Researcher: The target is a Tsi6 domain-containing protein from Pseudomonas.

Target sequence: MLSDSLRNVNQQIEKTIAAIRDKCIASDEVVVADYLKRYEASLALIGTGSKQKLEASLKGLLNCTRGYLETTSHYDQKFLGEMCETERLIKQLLKDKLL

Starting minibinder: SPSEEIQSRVRSLARRAVEAARRSGSEASLAVTQEALSLVSEMAETAPVSREARELANYLLGQLGTADDGDPSAGEFVVRIALKFLERVARESQ

Co-folded model of the target and the binder:
Amino acid sequence: MLSDSLRNVNQQIEKTIAAIRDKCIASDEVVVADYLKRYEASLALIGTGSKQKLEASLKGLLNCTRGYLETTSHYDQKFLGEMCETERLIKQLLKDKLL
Amino acid sequence: SPSEEIQSRVRSLARRAVEAARRSGSEASLAVTQEALSLVSEMAETAPVSREARELANYLLGQLGTADDGDPSAGEFVVRIALKFLERVARESQ
């Protein structure tokens, strides 16, 4: 059974995946496809019982927004906004040790 | 005009950010970073900005709140993106 905090992260990851998929359709950027794979892998780990693997996977999402913005100034894209919110929720989840 | 005032504040901040980076190598000073974020928060509240831009503003505000044994380049990143946000808001306010 998922905690409320982990359920919120799951729902936000799903929103973010949808937005990243839309970005993949609109552009052919290798880095965006990599974000999609990372997000899908994290989503698949939620509810599997392996908290160590899930924590490592979620931490791997925390650098995505910064990584993209290091190379572009197009900051007001939907997928970036969704990644920002995902990272905020993950940071709060990990800070509160609610895995 | 409000646009000219915003542009003047952004130019002043950009000048001070460059000077701070030169004095500390590639690092922005904490004072310049805090001023950049204060201006981002002010513009996000008072200017007509998109939801995505508001989410970016909130992200930037959170980056320094979680800086523990953090990456010393995080301040430089925050200032760089904040200036791009502010420059766009100034441009769109015309």

Modeller: All structures and binding outcomes here are computed predictions, not measurements.

Researcher: Weaker or stronger: the binder with Ser73Glu?

Modeller: Weaker, by prediction. Binder Ser73, on helix 4, hydrogen-bonds to target Arg66. Glutamate might seem a natural partner for arginine, but the variant has no reliable bound pose, perhaps because the longer side chain fits poorly.

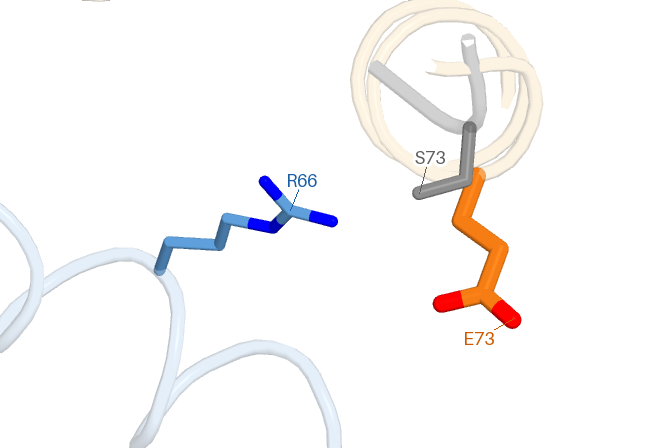
Ser73Glu beside target Arg66, with the old side chain gray, the new one orange and the target residue blue. Each close-up shows one of several predicted models, with close polar atoms joined by dashes; the description keeps to bonds found in a majority of the models.

Researcher: Would you keep the Gly62Ile variant or drop it?

Modeller: Keep it; predicted binding improves greatly, making it the parent sequence for the next round. Binder Gly62, on helix 3, has no stable target contact, whereas isoleucine rests against target Cys84 and Arg88. That added nonpolar surface probably helps. The pose also shifts: binder Glu52 gains a hydrogen bond to the backbone of target Tyr75, while binder Asp71 loses its salt bridge to target Arg66.

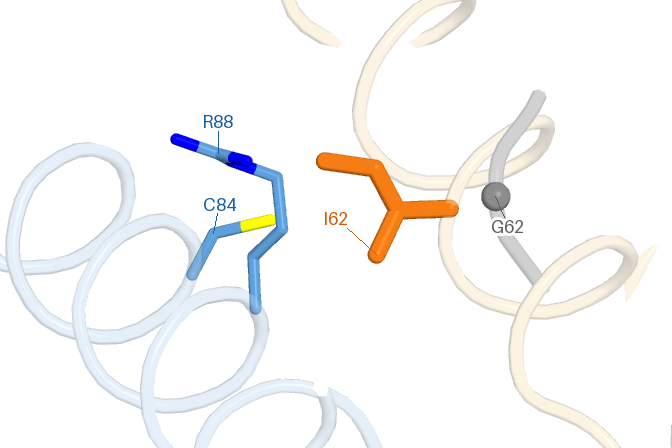
Gly62Ile with target Cys84 and Arg88.

Researcher: Does Thr66Trp+Phe77Glu hold the target more firmly than the parent sequence does?

Modeller: No, far less firmly in the model, with no dependable pose. Binder Thr66 touches target Lys91, and binder Phe77 lies against target Arg66, Leu69 and Glu70. Tryptophan may crowd the first site, or glutamate may repel target Glu70; their effects can't be separated.

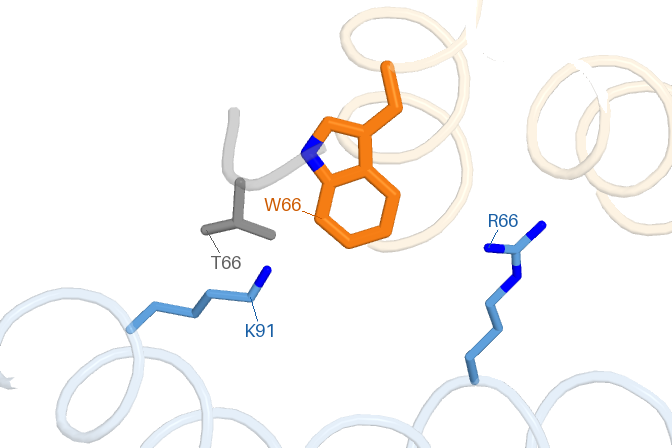
Thr66Trp with target Arg66 and Lys91.

Researcher: Say we engineer in just Phe77Ile. Gain, loss, or no real change?

Modeller: A large predicted loss, and the binder's placement becomes uncertain. Isoleucine is still hydrophobic, so the patch around target Leu69 seems to need the reach or flat shape of the phenyl ring.

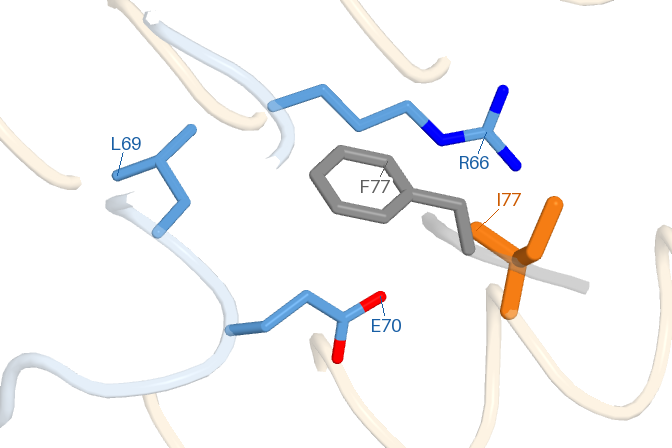
Phe77Ile with target Arg66, Leu69 and Glu70.

Researcher: What happens to binding if I introduce Arg51Lys?

Modeller: Predicted binding decreases sharply. Binder Arg51, on helix 3, forms a salt bridge with target Asp76. Lysine keeps the charge yet yields no trustworthy pose, suggesting that arginine's length or forked hydrogen-bonding group matters.

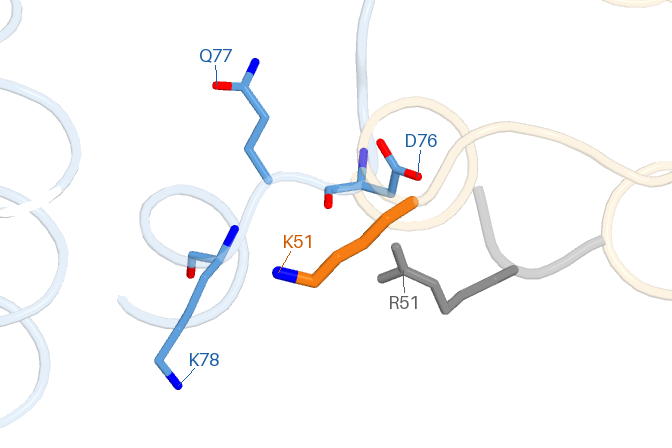
Arg51Lys with target Asp76, Gln77 and Lys78.

Researcher: Is Glu52Ser likely to hurt the interaction?

Modeller: Yes, it is expected to hurt badly. Binder Glu52 touches target Tyr75 and Asp76 and hydrogen-bonds to that tyrosine's backbone. Serine keeps only the aspartate contact, the pose moves, and binder Tyr59 also lets go of target Tyr75. These losses apparently outweigh any relief from separating two negative charges.

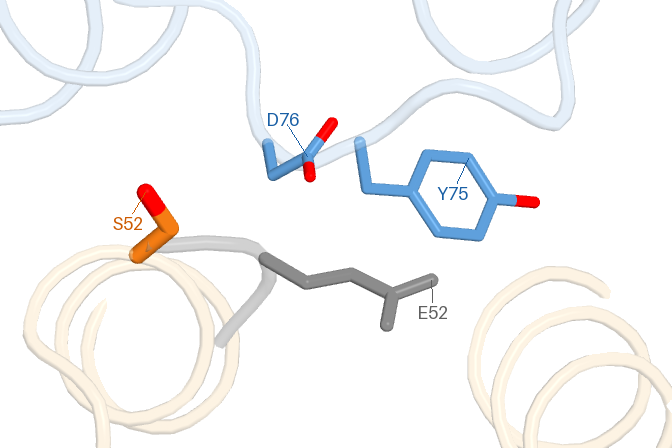
Glu52Ser with target Tyr75 and Asp76.

Researcher: Is the binder weaker or stronger with Ser73Ala?

Modeller: Weaker, as modelled. Alanine only grazes target Arg66 and has no hydroxyl to hydrogen-bond with it, so small size alone seems insufficient here.

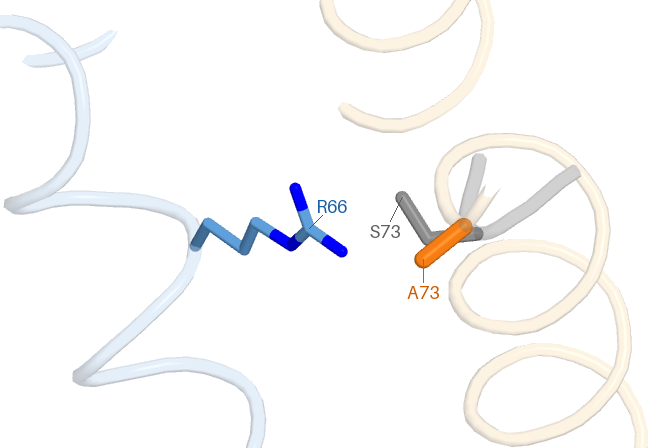
Ser73Ala with target Arg66.

Researcher: Keep or drop the binder mutation Arg88Ser?

Modeller: Drop it; computed binding suffers heavily. Binder Arg88, on helix 4, hydrogen-bonds to the backbone of target Ser73. The variant has no credible pose, so it is unclear whether losing that bond is the cause.

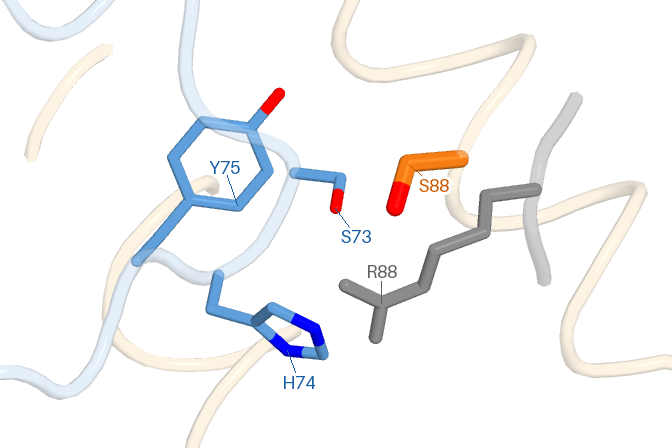
Arg88Ser with target Ser73, His74 and Tyr75.

Researcher: Does Tyr59Met leave the target more firmly bound?

Modeller: Yes, more firmly by prediction, and this becomes the parent sequence. Binder Tyr59, on helix 3, contacts target Leu69, Tyr75, Leu80, Gly81 and Cys84. Methionine retains target Tyr75, Leu80 and Cys84 but gives up a hydrogen bond to that tyrosine's backbone. Its flexible, nonpolar chain may fit this surface more comfortably. Binder Asp68 also gains a salt bridge with target Lys91.

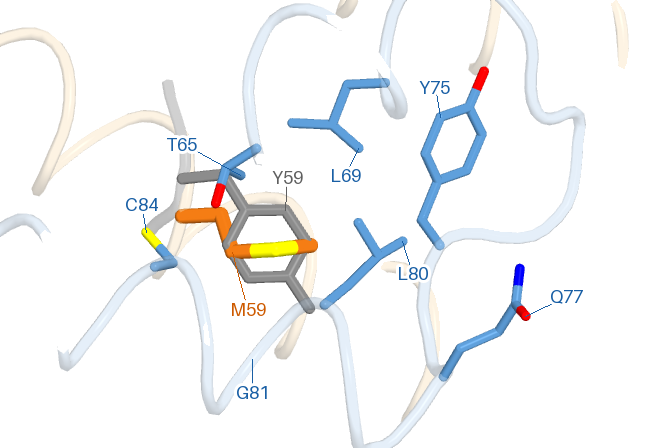
Tyr59Met with target residues including Tyr75, Leu80 and Cys84.

Researcher: Suppose we put Gln63Glu+Glu87Arg into the binder. Gain, loss, or no real change?

Modeller: A predicted gain, so both carry forward. Binder Gln63, on helix 3, hydrogen-bonds to target Arg66; glutamate forms salt bridges with both target Arg66 and Lys91, despite target Glu87 nearby. Target Lys91 meanwhile loses its bridge to binder Asp68. Binder position 87, on helix 4, has no lasting target contact before or after. The new bridges are a plausible explanation, but this round isolates neither mutation.

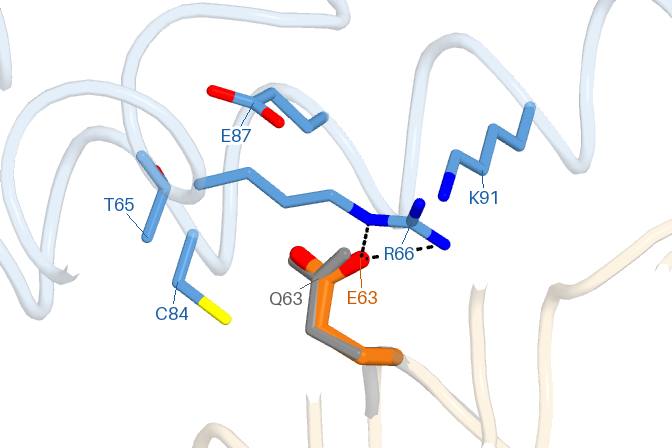
Gln63Glu with target residues including Arg66, Glu87 and Lys91.

Researcher: If I introduce Glu45Arg, what happens to binding?

Modeller: Predicted binding stays about level, and the parent sequence is unchanged. Binder position 45 is on helix 2, where neither side chain steadily engages the target.

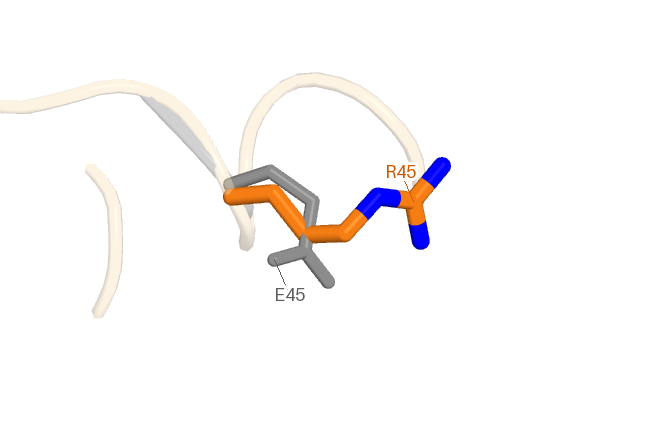
Glu45Arg, with no target residue near enough to draw.

Researcher: Would Glu52Val+Asp71Tyr hurt the interaction?

Modeller: Yes, severely in the prediction, leaving no convincing pose. Valine's side chain cannot make the hydrogen bond from binder Glu52 to target Tyr75. Binder Asp71, in a loop, has no regular target partner in the parent sequence, though tyrosine there could still contribute to the loss.

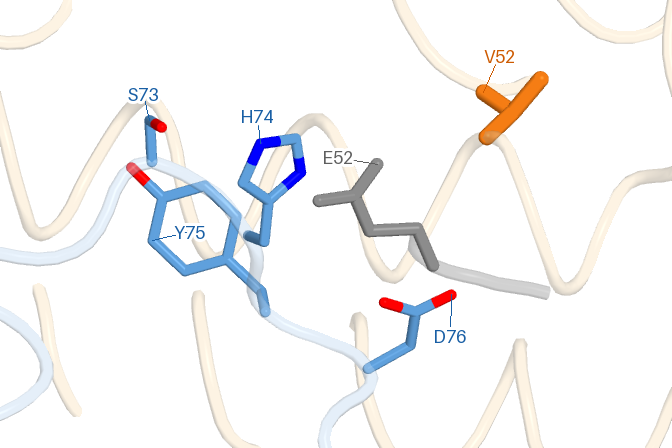
Glu52Val with target Ser73, His74, Tyr75 and Asp76.

Researcher: Weaker or stronger with Thr66Tyr+Phe77Trp?

Modeller: Much weaker in the model, which cannot place the binder reliably. Binder Thr66 hydrogen-bonds to target Lys91, and binder Phe77 covers the patch around target Leu69. Both replacements are larger, so crowding at either site is possible.

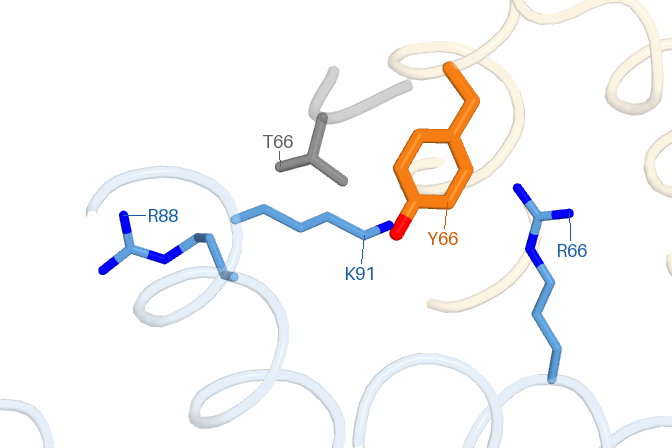
Thr66Tyr with target Arg66, Arg88 and Lys91.

Researcher: Would you keep Glu52Gln+Ile81Thr or drop it?

Modeller: Drop it; predicted binding suffers. Glutamine still touches target Asp76 but loses the hydrogen bond to target Tyr75, despite resembling glutamate in size. On helix 4, threonine loses the packing of binder Ile81 against target Leu69 and Glu70. Either mutation could be responsible.

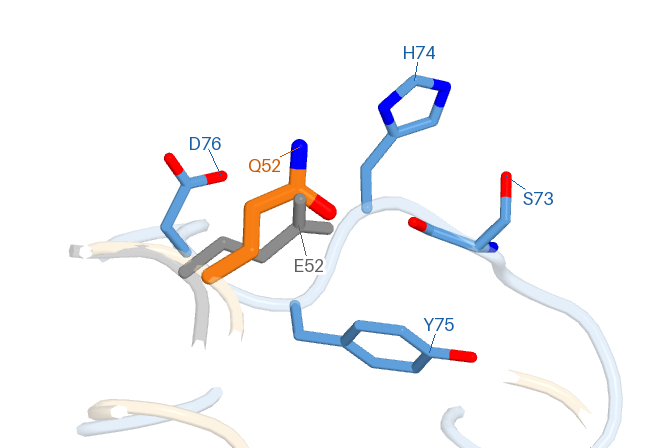
Glu52Gln with target Ser73, His74, Tyr75 and Asp76.

Researcher: Does Glu45Arg+Leu83Ser bind more firmly than the parent sequence?

Modeller: Yes, more firmly as computed, and both mutations are kept. Glu45Arg alone makes little difference to the same parent sequence, which points to Leu83Ser, on helix 4, or to the combination. The contacts don't explain the gain: neither position steadily touches the target, and binder Lys84 even loses a hydrogen bond to the backbone of target Leu69.

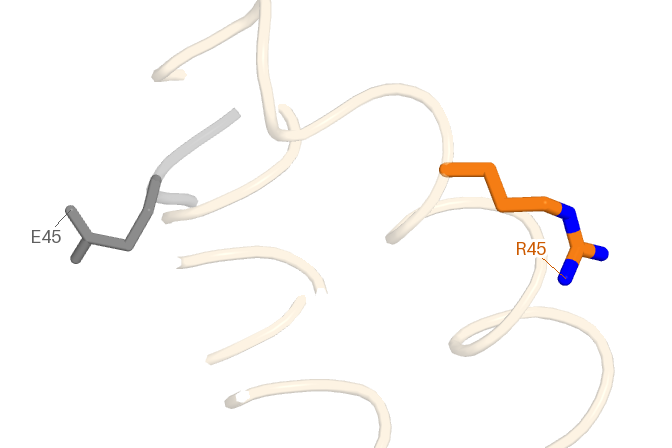
Glu45Arg in the double variant, with no target residue within drawing range.

Researcher: Say we engineer Glu63Gln+Arg88Ala into the binder. Gain, loss, or no real change?

Modeller: No real change is predicted, so the parent sequence stands. Glutamine trades the salt bridges for a hydrogen bond to target Arg66, and alanine loses the bond to target Ser73. New packing of binder Glu52 against target His74 and binder Met59 against target Tyr75 may compensate. Neither original side chain looks indispensable here, so a lost hydrogen bond alone may not explain Arg88Ser.

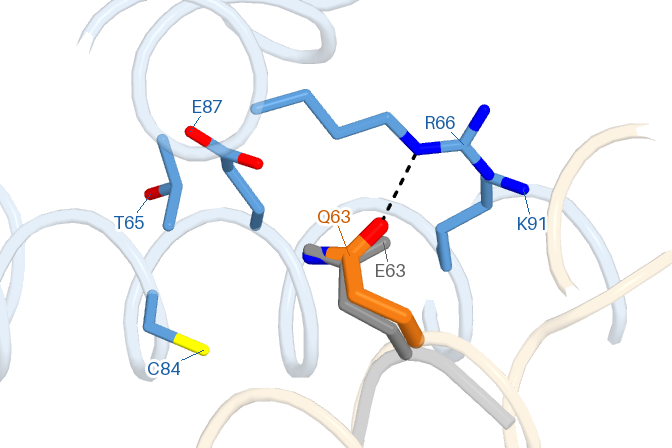
Glu63Gln with target residues including Arg66, Glu87 and Lys91.

Researcher: Which design is best overall?

Modeller: The one carrying Glu45Arg+Tyr59Met+Gly62Ile+Gln63Glu+Leu83Ser+Glu87Arg. It is predicted to bind far better than the starting design, with a confidently modelled interface.

Final sequence: SPSEEIQSRVRSLARRAVEAARRSGSEASLAVTQEALSLVSEMARTAPVSREARELANMLLIELGTADDGDPSAGEFVVRIASKFLRRVARESQ

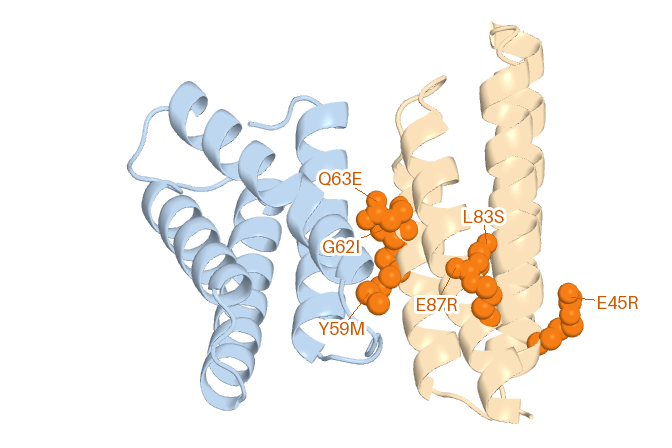
The final complex, with the target pale blue, the binder pale orange and the side chains that differ from the start as orange spheres.

Researcher: What does this target want from a binder?

Modeller: The predictions favor an interface carried by binder helices 3 and 4. Its nonpolar packing includes flexible binder Met59 against target Leu80 and Cys84, and binder Ile62, the source of the largest gain, against target Cys84 and Arg88. Binder Phe77 supplies a flat ring over target Arg66, Leu69 and Glu70.

Around these, they favor specific polar partners: binder Arg51 for target Asp76, binder Glu52 for the backbone of target Tyr75, and binder Ser73 for target Arg66. Binder Glu63 and Arg88 make polar contacts too, but the case for needing them is mixed. Binder Leu56 and Phe85 touch target Tyr75, and binder Arg80 pairs with target Glu70, though no round tests them.

On the binder, the predictions argue against replacing Glu52, Ser73 or Phe77, against serine at position 88, and against assuming that a conservative swap such as Arg51Lys is safe. Large aromatics at position 66 and threonine at 81 are also suspect, although each appears only alongside another mutation.